Designing a minibinder for HU-alpha

The target is DNA-binding protein HU-alpha from Burkholderia pseudomallei.

Target sequence: MNKQELIDAVAAQTGASKAQTGETLDTLLEVIKKAVSKGDSVQLIGFGSFGSGKRAARTGRNPKTGETIKIPAAKTVKFTAGKAFKDAVNKR

Starting binder: SDEMELLVLGEVYLAIKYGPEYAADDEDYETELELAEDGIYYFTVTLSDGTEYVYEFTRDEVEALAQ

Every structure and outcome here is a model's prediction, and none has been checked by experiment.

What does D2E/E32F/Y53E do to the starting binder? These positions lie in helix 1, strand 1 and strand 3, and their contacts are unknown because the model cannot place the binder reliably. The mutant ranks worse. Its placement is also uncertain, so no contact explains the result.

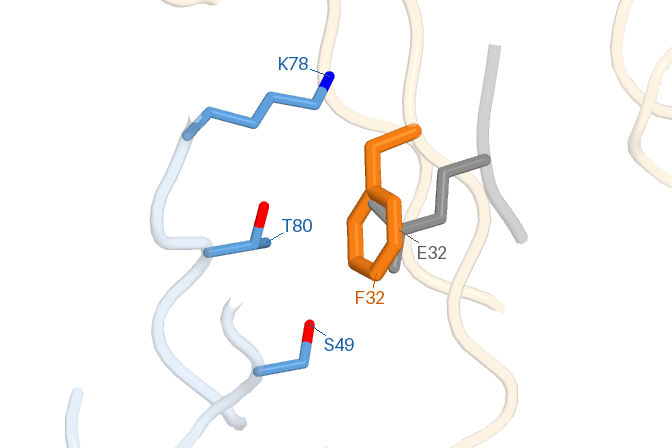
E32F near target S49, K78 and T80, with the old binder overlaid on the new pose, the old side chain gray, the new one orange and target residues blue. The close-ups each come from a single predicted structure, whose polar contacts are dashed; the text follows the consensus of the predictions, so the two can differ.

How does E32Y fare alone? Replacing this strand 1 glutamate, whose partners are unknown, with tyrosine is computed to be unfavorable. There is still no dependable pose to interpret.

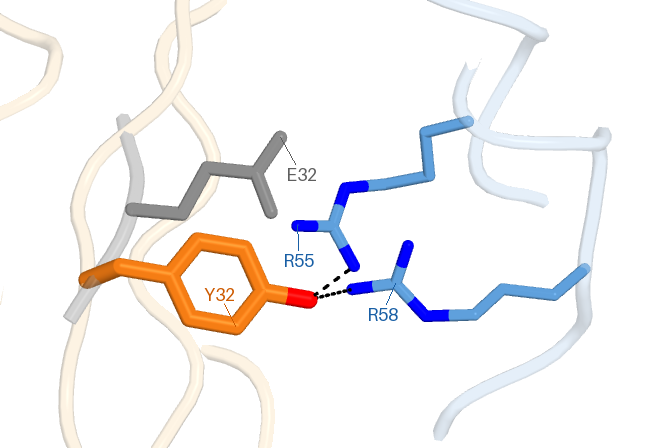
E32Y near target R55 and R58, with the old binder overlaid on the new pose.

What about L7S, which puts a small polar residue in helix 1? Binder L7 has no assignable contacts yet. The mutant ranks worse, again without a trustworthy pose, and the starting binder remains the current lead.

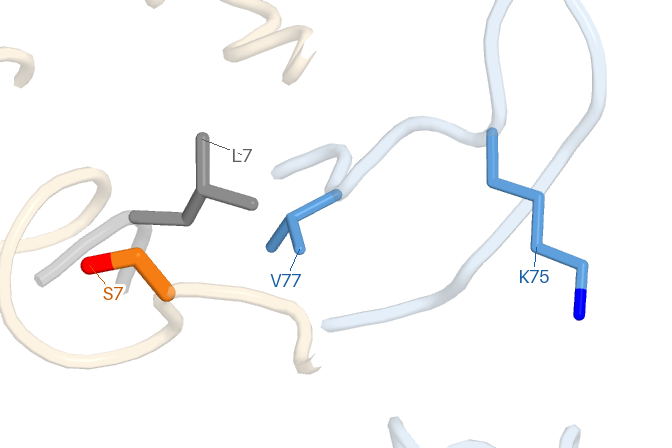
L7S near target K75 and V77.

What happens with E11V/P20A/E32Y, which adds two helix 1 substitutions to the tyrosine? None of the old residues has known partners. The mutant ranks better and becomes the current lead, now with a defined pose. Binder V11 rests on target F79, A20 grazes target V89, and Y32 lies against target R55, T76 and K78. Since E32Y alone ranks worse, the helix substitutions probably matter. Valine suits an aromatic neighbor better than glutamate does, and alanine favors a helix, but neither is tested separately.

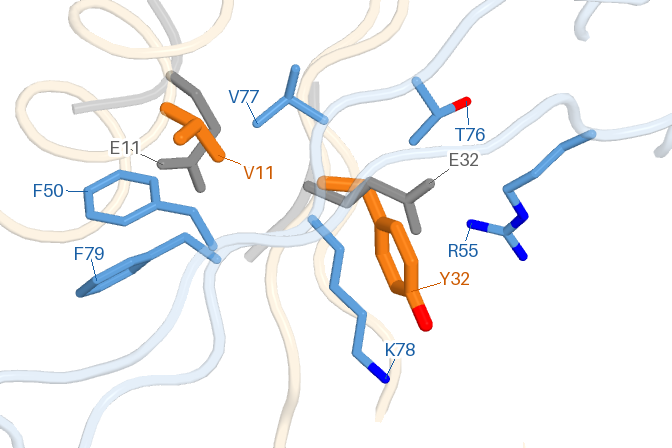
E32Y and E11V with target F50, R55, T76, K78 and F79.

Does helix 1 take to Y13L? Binder Y13 only skims target M1, N2, K3 and L6. By the model, the mutant is more likely to bind, and it is carried forward. L13 settles against target N2, while binder L9 gains target K3 and A20 closes on target V89. Binder Q67 loses a backbone hydrogen bond to target K3, and E5 nears the like-charged target E30. The smaller side chain may seat the helix well enough to outweigh those costs.

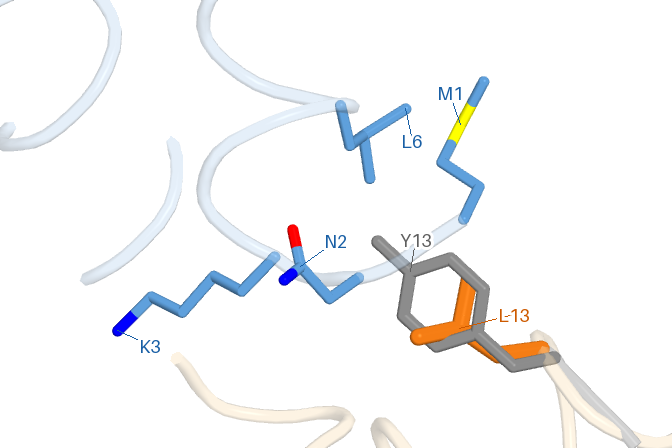
Y13L beside target M1, N2, K3 and L6.

What does A66Y do in helix 2? Binder A66 just reaches target K3. The substitution is computed to be unfavorable. Tyrosine makes fuller contact with that lysine, so the contacts alone do not explain the drop.

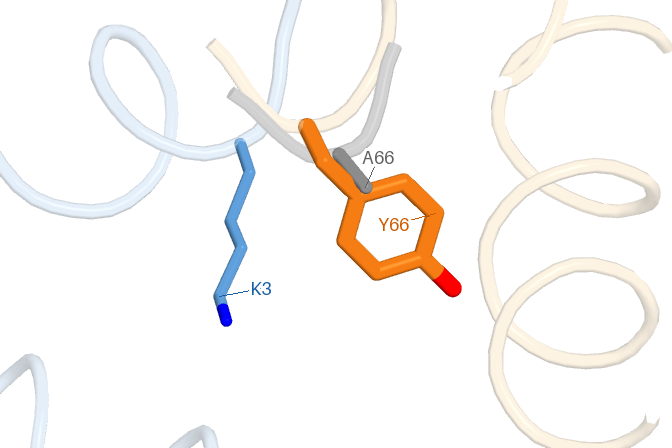
A66Y beside target K3.

How does I16P play out in helix 1? Binder I16 leans on target F85. The mutant ranks better and becomes the current lead. Proline keeps that contact, and binder M4, V11 and E37 gain target S52, F50 and A73, respectively, although Y32 leaves target T76. Proline usually disturbs helices, but here it may adjust the backbone in a way that improves packing elsewhere.

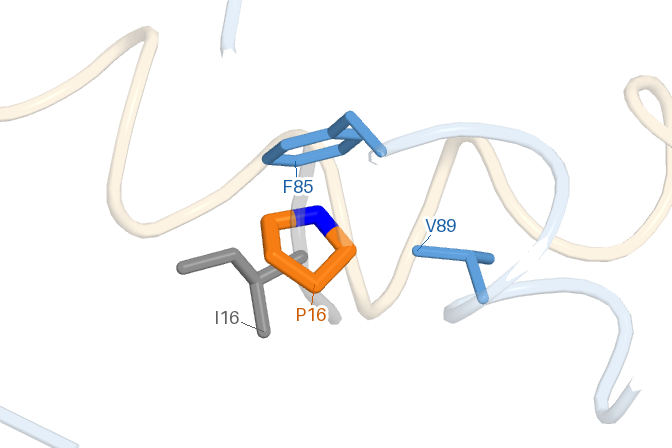
I16P with target F85 and V89.

What comes of M4I, near the start of helix 1? Binder M4 touches target K33, S52 and K75. The model finds this mutant less likely to bind. Isoleucine retains only target K33, plausibly because its shorter, branched side chain lacks methionine's reach.

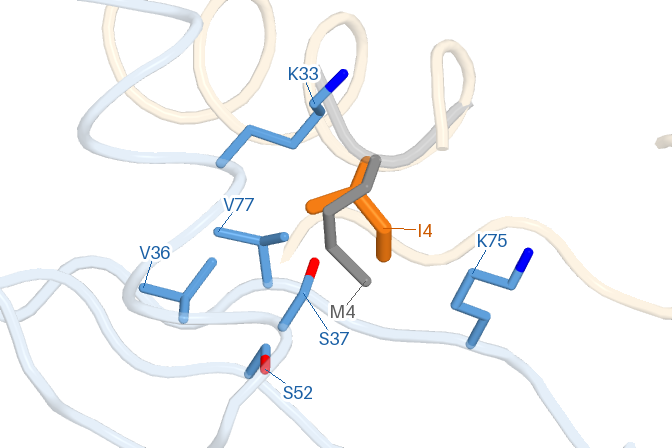
M4I with target K33, S52 and K75.

Where does A24E/Y32E/Q67S land? In the binder's loops, A24 brushes target N90 and Q67 shares a backbone hydrogen bond with target Q4, while Y32 in strand 1 contacts target R55 and K78. The mutant ranks far worse. E24 has no stable partner, S67 keeps the backbone bond, and E32 forms a salt bridge with target R55 and a hydrogen bond to target T76. Despite further gains elsewhere, binder E3 loses its salt bridge to target K75, and M4 leaves target S52 and K75. Loosening that end of helix 1 may be the cost, though no single substitution can be blamed.

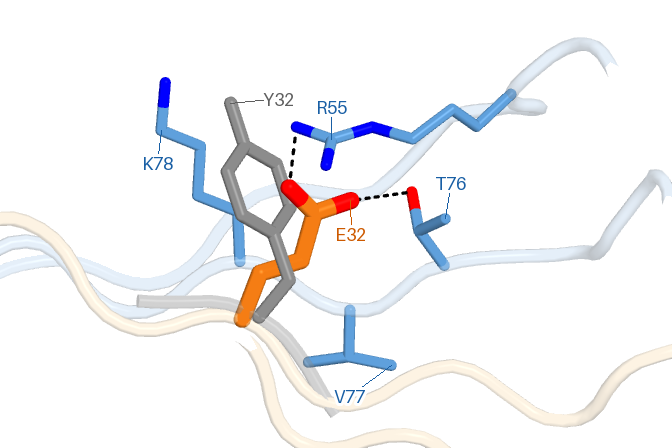
Y32E with target R55, T76 and K78.

What follows from T31K/Y42W/T44S, across strands 1 and 2? Binder T31 hydrogen-bonds to the backbone of target F79, Y42 lies on target I71 and P72, and T44 hydrogen-bonds to target R55. The combination is computed to be strongly unfavorable, and the pose becomes unreliable. Threonine favors strands, so losing both could weaken the sheet, and tryptophan may be too bulky; these effects cannot be separated.

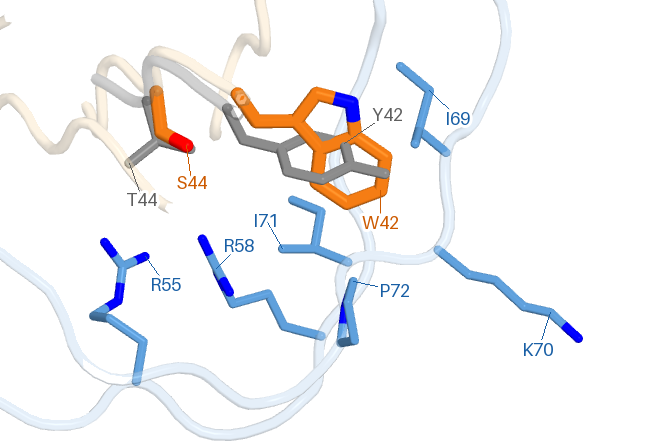
Y42W and T44S near target R55, I71 and P72.

How does M4I/D28E/I40N compare? Binder M4 contacts target K33, S52 and K75, loop residue D28 grazes target K86, and I40 in strand 2 has no lasting partner. The mutant ranks better and takes over as the current lead. I4 again keeps only target K33, E28 still grazes target K86, and N40 makes no steady contact. Binder E52 and E56 lose packing against target R58 and I69, respectively. Because M4I alone ranks worse, the benefit presumably involves D28E, I40N or both, but the contacts do not show how.

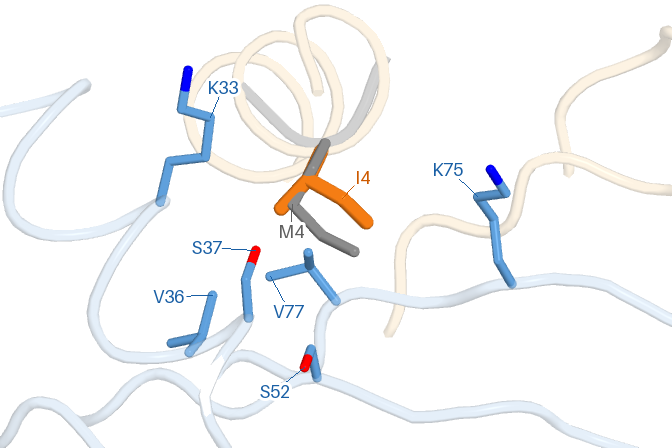
M4I near target K33, V36, S52 and K75.

What is the effect of L13F in helix 1? Binder L13 sits against target N2. By the model, the mutant is much less likely to bind. Phenylalanine touches target M1, N2, K3 and L6, yet binder E5, L9 and V12 lose their packing on target L29, K3 and F47, respectively. An aromatic ring here may prop the helix away from the target, which also fits leucine's advantage over tyrosine.

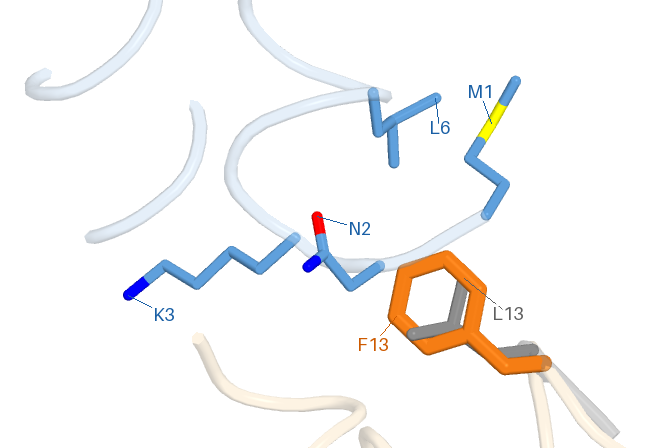
L13F beside target M1, N2, K3 and L6.

What about Y29E/E30W/E37G, in and around strand 1? Binder Y29 rests on target K86, E30 forms a salt bridge with target K78, and E37 pairs its backbone with target A73. The mutant ranks far worse and cannot be placed with confidence. Tryptophan cannot keep the salt bridge and glycine may loosen the loop, but the individual contributions are unknown.

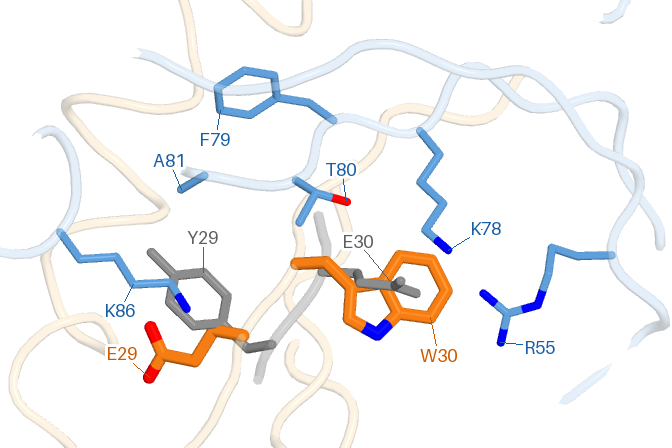
E30W and Y29E near target K78, T80 and K86.

How does the same strand and its following loop respond to E34V/L35F/E37Q? Binder E34 makes salt bridges with target R55 and R58, while L35 and E37 hydrogen-bond to the backbone of target K75 and A73. The result is computed to be highly unfavorable, with no reliable pose. Removing the negative charge facing the arginines is one plausible cause, though it is not isolated.

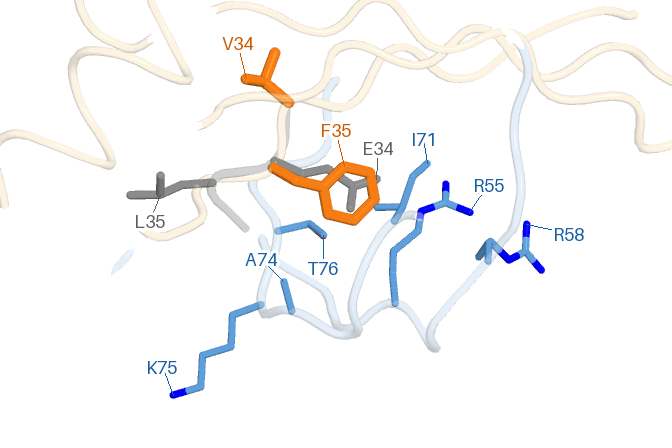
E34V and L35F near target R55, R58, K75 and T76.

What does L7I/L13F/A24G bring? In the binder's helix 1, L7 lies along target K75, T76 and V77, and L13 meets target N2; loop residue A24 skims target N90. The mutant ranks far worse, and its placement is uncertain. L13F is already very unfavorable alone and may suffice, so little can be concluded about the other two.

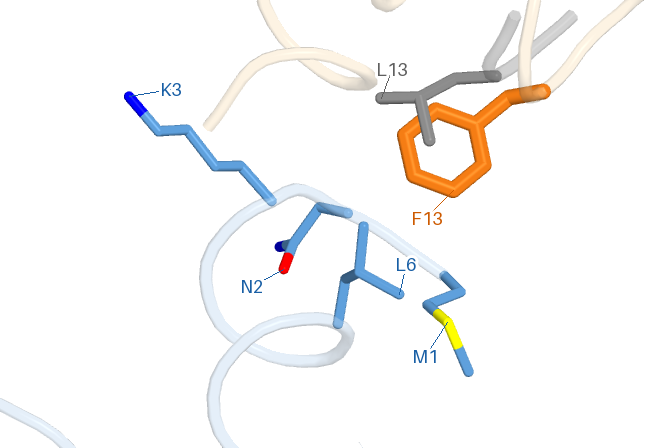
L13F near target M1, N2, K3 and L6.

How does I4E/P16N/E27F fare? Binder I4 and P16 in helix 1 touch target K33 and F85, and loop residue E27 makes a backbone hydrogen bond to target K86. The model rates the mutant far less likely to bind. E4 adds a salt bridge to target K75, N16 trades target F85 for a hydrogen bond to target R92, and F27 adds packing on target K86. Meanwhile binder E3 loses its salt bridge to target K75, and L7 leaves target K75 and T76. The new contacts probably fail to repay the disturbed helix packing.

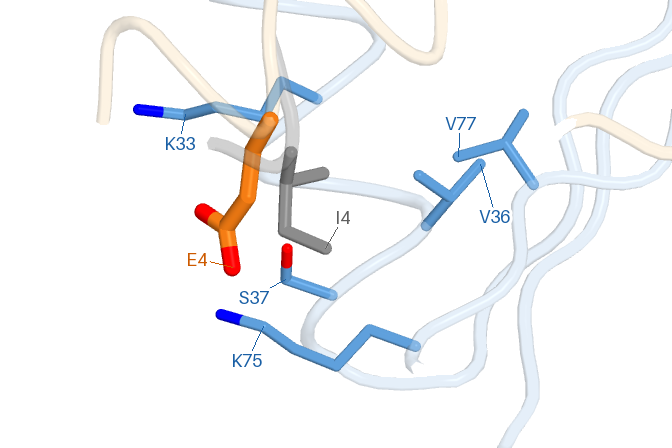
I4E with target K33, K75 and V77.

The best design carries M4I/E11V/Y13L/I16P/P20A/D28E/E32Y/I40N. It ranks far better than the starting binder and has a confidently predicted interface.

Best design: SDEIELLVLGVVLLAPKYGAEYAADDEEYETYLELAEDGNYYFTVTLSDGTEYVYEFTRDEVEALAQ

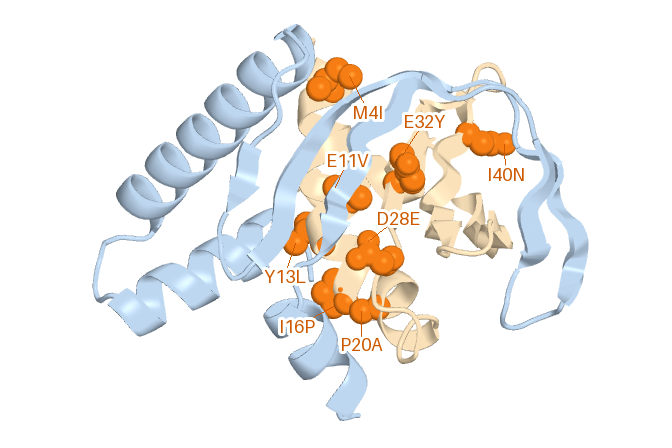
The whole complex, with the target pale blue, the binder pale orange and side chains that differ from the start as orange spheres.

The predictions favor a binder whose helix 1 presents compact, nonpolar side chains. Binder L7, V8, V11, V12, A15, P16 and A20 cover a target surface that includes F47, F50, V77, F79, F85 and V89. At binder position 13, leucine is preferred to either aromatic residue tried.

They also favor backbone pairing from binder T31, L33, L35 and E37 to target F79, V77, K75 and A73. Around it, the binder's acidic E3, E30, E34 and E52 meet target K75, K78, R55 and R58, while its aromatic Y32 lies on target R55 and K78, and Y42 on target I71 and P72. Much of this rests on modelled contacts or grouped substitutions.

The predictions argue against tyrosine at binder position 66, combinations that strip threonines or acidic residues from the contacting strands, and new salt bridges that come at the expense of helix 1 packing.